User: The target is a glyoxalase/fosfomycin resistance/dioxygenase domain-containing protein from Pseudomonadota.

Target sequence: MRLNSYLVFNGNCKEAFTFYAEVFSGTITGSMTFGDMPKDGAGEEGCGNMDMEACKDKIMHICLDTGNDLLMGSDAMPGQYGKPQGLHVAIQVDSTEEAERLYTALSDGGEIIMPIGETFWANRFAMFSDRFGIPWMINYSRAM

Starting antibody Fv, numbered sequentially along each chain: VH: EVTLKESGPALVKPTQTLTLTCTFSGFSIATNNFRAGWIRQPPGKALEWLANIRWNDKKDYNPSLKNRLTISKDTSKNQVVLTMTNMDPVDTATYYCARTRYLAYAVWGQGTMVTVSS VL: DIQMTQSPSSLSASVGDRVTITCLASEDINFFLAWYQQKPGKAPKLLIYAADILKSGVPSRFSGSGSGTDYTLTISSLQPEDFATYYCQQSHTPPWTFGGGTKVEIK

The predicted pose of the binder on its target:
């Protein structure tokens, strides 16, 4: 059994995953738009009642391999997007340099909850949402 | 605002080694995620990719020029450096450095013209 | 290496024309395609990344489309400032490769 984060976006999933591929030095291993869905069954839930032309370029599913983990995501159906709350994707790092790099890249244009700094449990810790609405946590734990 | 500026010689003799420096302003290459590259353009011709370097010092080179190119970074000077050995008149071009955003070259230097002649 | 074949190599058009430029990749590049505009004596300027996302400040008459190996840049109504050379470039797999360019000239 494995658990993977599945991220939902308000129409900008492709832009977000292009950015994550850069930041995490990852590889997009697959993508499918709503326009790519097969007509003969799997695509019946496409854009719901909306014109297929209006949503055909939106991401139905995308997968990013970061080397150690998979991130997956999609665009929400129109009117179905809700900003993520009560959850964070936690990034565990092994150095101050990597913590600071990821914080600088991901927090740009986002909303800071707890700016990067030392805590009693971590050499570096941060909590924020990025510009795409995804809530992140960066943690470089202290050695105990 | 992030800006890049190429510097180096305008004239190089055949067989000499060219060294070009790209200086970043408004952006620290020591503490930020980046990928930067070098691209050249012979007069009246298409763009040709030369090399990339990442924040973690991973490097990629144009395979047709791999034995002649070295890309490096100097984080204390906020610079990316390209070295190209055994210059030839066919290497006469404008040389650009550029920085990526979203895996595309979003910020370019103004370019520096390098002429290779006797 | 992924080869980028750009066509046409040049075209002549009038102000107000719809212009279409194509870029073919030798392998699937999974939307990792950028379009650049270059005017004489100037550095290239990014127009579009991820095949169809306009860079901030780029006029909406520019659009990109395509997937897999086939990509298109469209200028819906050509303006005087759009006469330039256009390049595509893939960033899916190193080496990052450019198309040969398309020069858009005034008719």
């Amino acid at each position: 059994m494995r658990l993977n984060s599945y991220l939902v976006f308000n129409g900008n999933c492709k832009e977000a995953f292009t950015f994550y591929a850069e930041v995490f030095s990852g590889t997009i291993t697959g993508s499918m738009t709503f326009g790519d869905m097969p007509k003969d069954g799997a695509g019946e839930e496409g854009c719901g009642n909306m014109d297929m032309e209006a949503c055909k370029d939106k991401i139905m599913h995308i997968c990013l391999d970061t080397g150690n983990d998979l991130l997956m995501g999609s665009d929400a159906m129109p009117g179905q997007y809700g900003k993520p709350q009560g959850l964070h994707v936690a990034i565990q790092v092994d150095s101050t340099e990597e913590a600071e790099r990821l914080y600088t890249a991901l927090s740009d244009g986002g909303e800071i909850i707890m700016p990067i700094g030392e805590t009693f449990w971590a050499n570096r810790f941060a909590m924020f949402s990025d510009r795409f609405g995804i809530p992140w946590m960066i943690n470089y734990s202290r050695a105990m | 605002e992030v800006t890049l500026k190429e510097s180096g010689p305008a004239l190089v003799k055949p067989t000499q080694t060219l060294t070009l420096t790209c200086t970043f302003s408004g952006f620290s290459i020591a503490t930020n995620n980046f990928r930067a590259g070098w691209i050249r353009q012979p007069p009246g011709k298409a763009l040709e990719w030369l090399a990339n370097i990442r924040w973690n010092d991973k490097k990629d080179y144009n395979p047709s020029l791999k034995n002649r190119l070295t890309i490096s970074k100097d984080t204390s000077k906020n610079q990316v450096v390209l070295t190209m050995t055994n210059m030839d008149p066919v290497d006469t071009a404008t040389y650009y450095c550029a920085r990526t955003r979203y895996l595309a070259y979003a910020v370019w230097g103004q370019g520096t013209m390098v002429t290779v002649s006797s | 290496d992924i080869q980028m074949t750009q066509s046409p190599s040049s075209l002549s058009a009038s102000v107000g024309d719809r212009v279409t430029i194509t870029c073919l990749a030798s392998e699937d590049i999974n939307f990792f395609l950028a379009w650049y505009q270059q005017k004489p004596g100037k550095a290239p300027k990014l127009l579009i990344y991820a095949a169809d996302i306009l860079k901030s400040g780029v006029p909406s008459r520019f659009s990109g489309s395509g997937s897999g190996t086939d990509y298109t840049l469209t200028i819906s109504s050509l303006q005087p400032e759009d006469f330039a050379t256009y390049y595509c470039q893939q960033s899916h797999t190193p080496p990052w490769t450019f198309g040969g360019g398309t020069k858009v000239e005034i008719k």

Expert: All structures and binding changes described here are computed predictions, not experimental observations.

User: What does VH D60H do to the starting design?

Expert: It is predicted to be neutral. Neither aspartate nor histidine at this CDR-H2 position keeps a contact with the target. Some contacts rearrange elsewhere, but the starting design remains the running best.

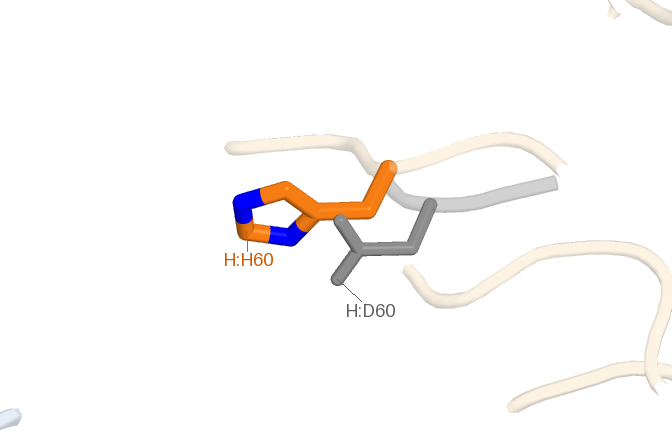
VH D60H, with the old side chain gray and the new one orange; target residues, otherwise blue, are too distant to appear. Each close-up shows one of several predicted models, with close polar atoms joined by dashes; a bond that most other predictions lack is treated as absent in the text.

User: What about VL F31D?

Expert: Predicted binding is greatly reduced. In CDR-L1, VL F31 rests against target K14 and I62, and with aspartate the antibody cannot be placed reliably. A small, charged group probably substitutes poorly for that nonpolar packing.

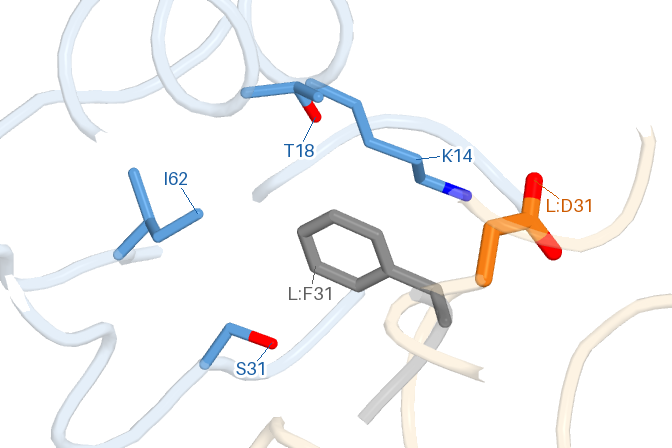
VL F31D with target K14, T18, S31 and I62.

User: And VL F31H?

Expert: This design is also predicted to bind much more weakly. Its binding geometry is uncertain, so the new contacts are unknown. Histidine keeps a ring but is smaller and more polar, suggesting that phenylalanine's size and hydrophobicity matter here.

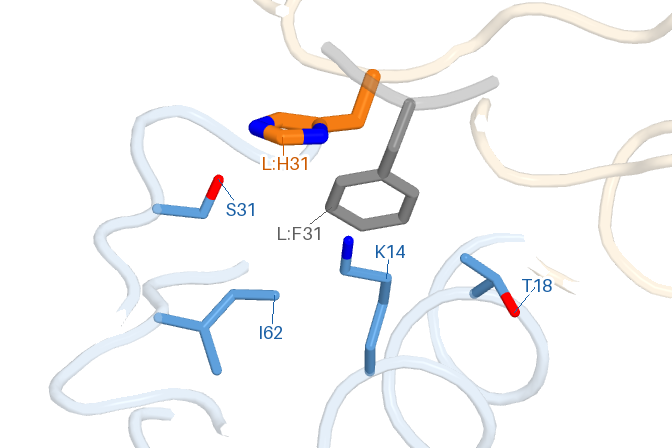
VL F31H beside target K14, T18, S31 and I62.

User: How does VL N30Q fare?

Expert: It is predicted to be beneficial and becomes the running best. The CDR-L1 asparagine hydrogen-bonds to target S31, whereas the longer glutamine only grazes I28, G30 and S31. The benefit may arise elsewhere: VH N33 gains a hydrogen bond to the target V23 backbone, VH N56 gains one to target S25, and VH L103 meets target T18.

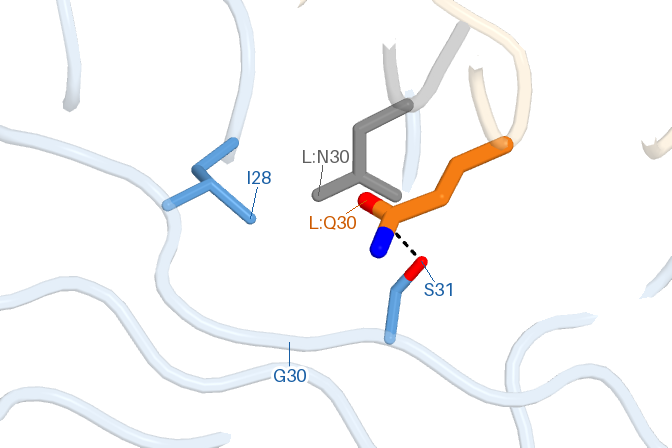
VL N30Q with target I28, G30 and S31.

User: What happens on adding VL I53N?

Expert: Predicted binding is reduced. Both side chains lie against target E15 from CDR-L2, and VL Y49 gains packing there, but the VL A50 backbone loses its hydrogen bond to target K14. Isoleucine may seat this loop better than polar asparagine, and it stays.

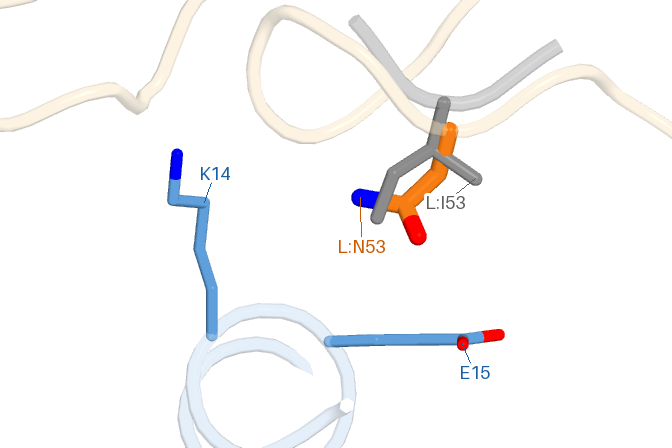
VL I53N near target K14 and E15.

User: What about VH T100K?

Expert: The mutation is predicted to be deleterious. In CDR-H3, threonine hydrogen-bonds to target E22, which lysine hardly reaches despite its complementary charge. The antibody shifts: VH R101 forms a salt bridge with target E22, while VH W55 leaves target R101 and hydrogen bonds to target V23 and S25 disappear. A short polar side chain seems to fit better.

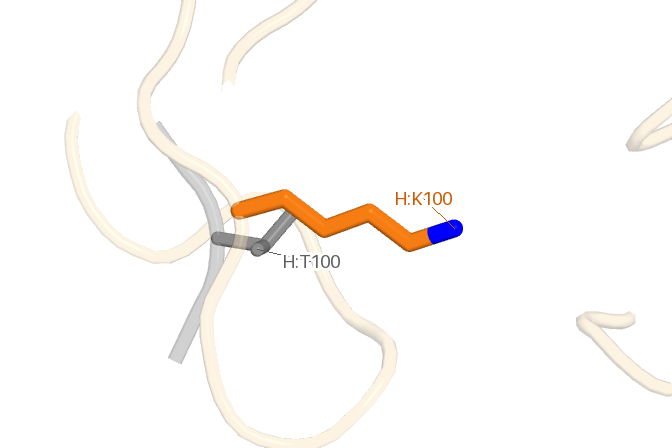
VH T100K, with the old binder overlaid on the new pose and no target residue near enough to draw.

User: How does VL F32Y compare with the running best?

Expert: It is predicted to bind far more weakly. Tyrosine keeps this CDR-L1 position's packing against target I28 and adds a hydrogen bond to its backbone. Elsewhere, VH R35 gains contacts with target E22 and S25, but VH N33, N56 and T100 lose their bonds to target V23, S25 and E22, respectively. Room may be limited, so that accommodating the hydroxyl disturbs the VH contacts.

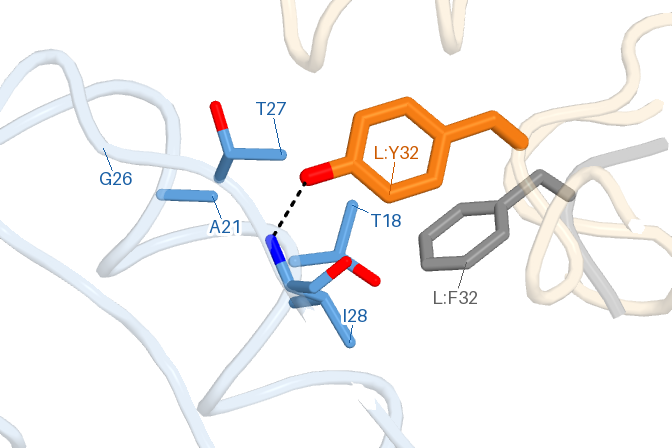
VL F32Y among target T18, A21, G26, T27 and I28.

User: And VH A30W?

Expert: Predicted binding is essentially unchanged, so alanine stays. This CDR-H1 residue hydrogen-bonds to target R101 through its backbone in both designs, and the large indole adds no contact.

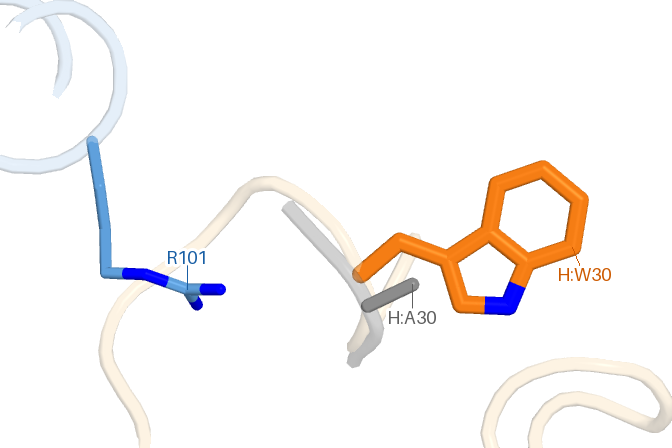
VH A30W beside target R101.

User: What does VH N33L do?

Expert: Predicted binding is improved, and the mutation joins VL N30Q in the running best. The CDR-H1 asparagine hydrogen-bonds to the target V23 backbone and touches target R101. Leucine gives up that bond but nestles against target V23, R101, L102 and A105, a largely nonpolar helical patch that probably suits it better. VH I29 also gains a backbone hydrogen bond to target R101 and VH W55 reaches target E98, although some other contacts are lost.

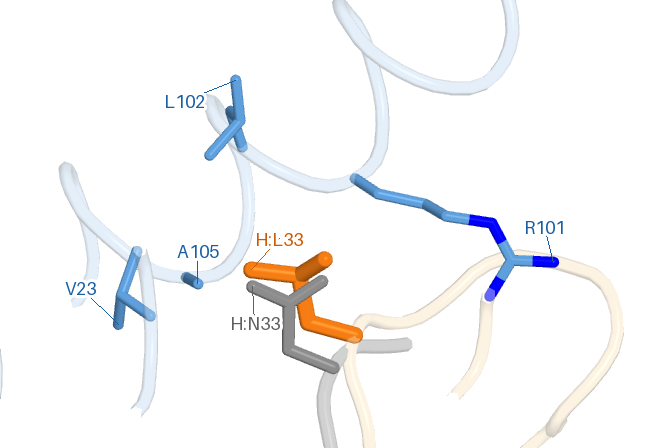
VH N33L with target V23, R101, L102 and A105.

User: On that background, what about VL D52Y?

Expert: It is predicted to be strongly deleterious. The CDR-L2 aspartate forms a salt bridge with target K14, while tyrosine merely lies against the lysine. Extra packing by VH L103 and VL Q30 apparently cannot make up for the lost charge pair.

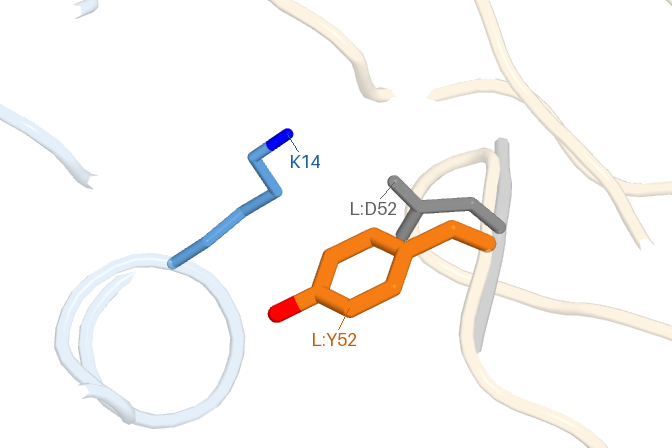
VL D52Y beside target K14.

User: How does VH R54L fare?

Expert: This mutation is predicted to be neutral and is not kept. In CDR-H2, arginine hydrogen-bonds to target S25, which leucine only brushes. Either that bond contributes little, or new packing of VH L103 and VL F32 against target A21 offsets its loss.

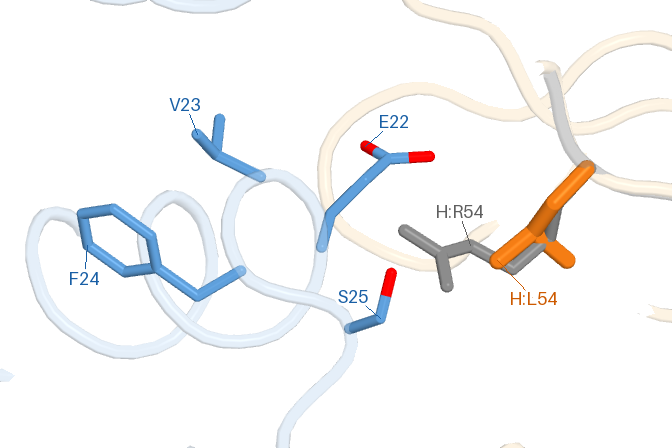
VH R54L with target E22, V23, F24 and S25.

User: And VL D52K?

Expert: Predicted binding is sharply reduced. Lysine trades the salt bridge with target K14 for one with target D57, and VH L33 loses contact with target V23. Together with the tyrosine design, this suggests that pairing with target K14 is what counts, and a positive charge nearby may also repel it.

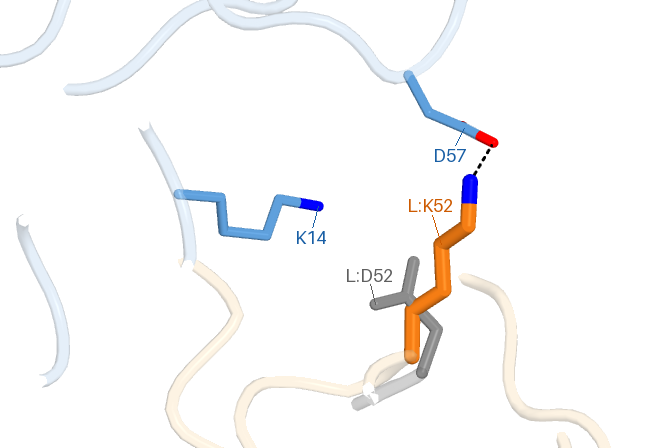
VL D52K with target K14 and D57.

User: What is the effect of VH W55Y?

Expert: Predicted binding is about the same, and tryptophan stays. It covers target E98 and R101 from CDR-H2, while the smaller tyrosine retains only R101. An aromatic face against that arginine may be enough.

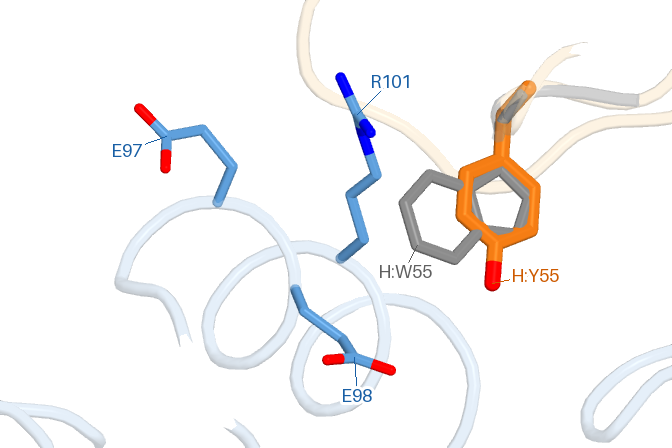
VH W55Y near target E97, E98 and R101.

User: What about VL F32L?

Expert: The design is predicted to bind more tightly and becomes the running best, retaining VL N30Q and VH N33L. Leucine contacts target I28 as phenylalanine does, while VH L103 gains packing against target T18 and A21, and VL Q30 against target I28. The smaller hydrophobic side chain may let its neighbors settle closer.

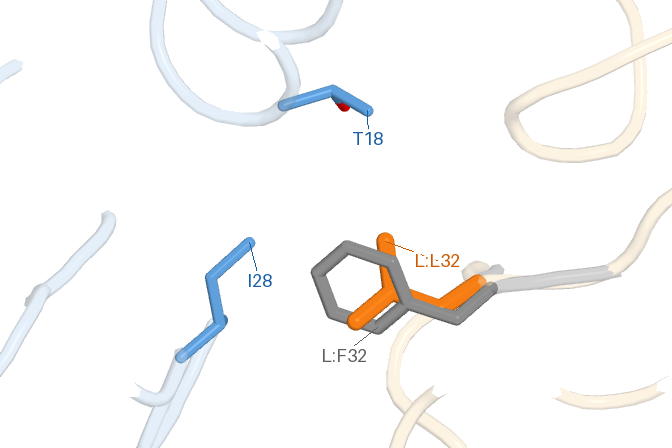
VL F32L with target T18 and I28.

User: What does VH L103A do from there?

Expert: It is predicted to be deleterious. The backbone hydrogen bond from this CDR-H3 position to target E22 survives, but leucine's packing against target T18, A21 and E22 is lost, as is the VL A50 bond to target K14. A methyl group is probably too short to cover this helix face.

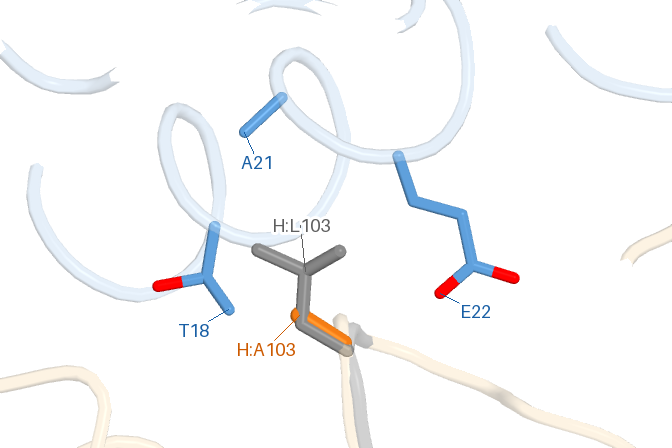
VH L103A with target T18, A21 and E22.

User: And VL L32W?

Expert: Predicted binding is greatly reduced. Tryptophan touches target K14, T18 and I62 as well as leucine's partner I28, but VL Q30 loses its packing against target I28 and G30, and VH W55 leaves target E98. As with tyrosine, added bulk here seems to disturb other contacts.

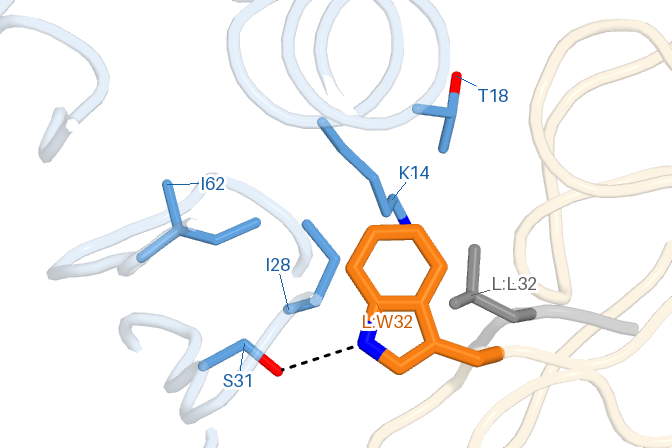
VL L32W among target K14, T18, I28, S31 and I62.

User: How does VL H92Y fare?

Expert: It is predicted to be neutral, so histidine stays. Both CDR-L3 residues hydrogen-bond to the target I28 backbone. Tyrosine adds packing against target T27, perhaps offset by VH L103 losing target A21 and VL D52 approaching the like-charged target D57.

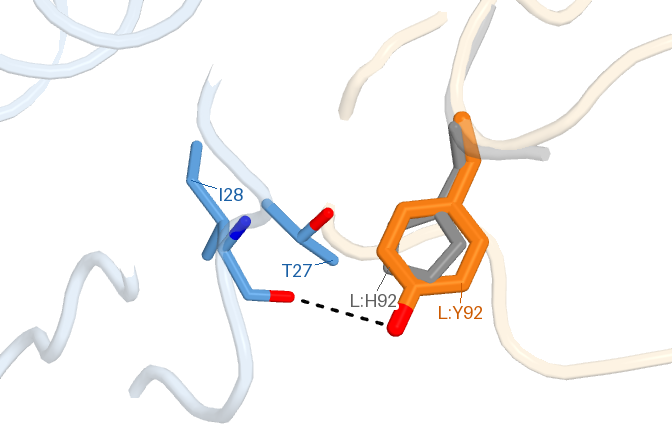
VL H92Y beside target T27 and I28.

User: Which design is best overall?

Expert: The one combining VH N33L with VL N30Q/F32L. It is predicted to bind much more tightly than the start, with a confidently modelled interface.

Its sequence: VH: EVTLKESGPALVKPTQTLTLTCTFSGFSIATNLFRAGWIRQPPGKALEWLANIRWNDKKDYNPSLKNRLTISKDTSKNQVVLTMTNMDPVDTATYYCARTRYLAYAVWGQGTMVTVSS VL: DIQMTQSPSSLSASVGDRVTITCLASEDIQFLLAWYQQKPGKAPKLLIYAADILKSGVPSRFSGSGSGTDYTLTISSLQPEDFATYYCQQSHTPPWTFGGGTKVEIK

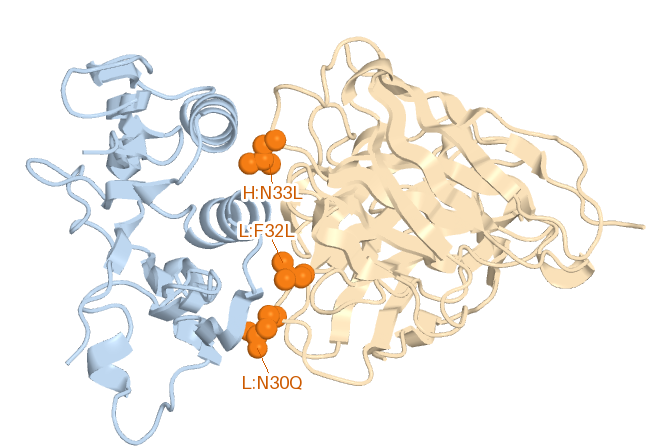
The whole final complex, with the target pale blue, the binder pale orange and side chains that differ from the start as orange spheres.

User: What does this target want from a binder?

Expert: The predictions favor hydrophobic side chains sized to each patch: leucine at VH 33 against target V23, R101 and A105, leucine at VH 103 against target T18, A21 and E22, phenylalanine at VL 31 against target K14 and I62, leucine at VL 32 against target I28, and isoleucine at VL 53 against target E15.

Among polar residues, they favor aspartate at VL 52 for target K14, threonine at VH 100 for target E22, and glutamine at VL 30, which hydrogen-bonds to target S31 in the final model. VH Y102 also lies against target E15, T18, F19 and F132, though no mutation tests its contribution. The substitutions tried at VH 30, 54, 55 and 60 and VL 92 make little predicted difference.

The predictions disfavor aspartate or histidine at VL 31, tyrosine or tryptophan at VL 32, loss of the negative charge at VL 52, asparagine at VL 53, lysine at VH 100 and trimming VH 103 to alanine.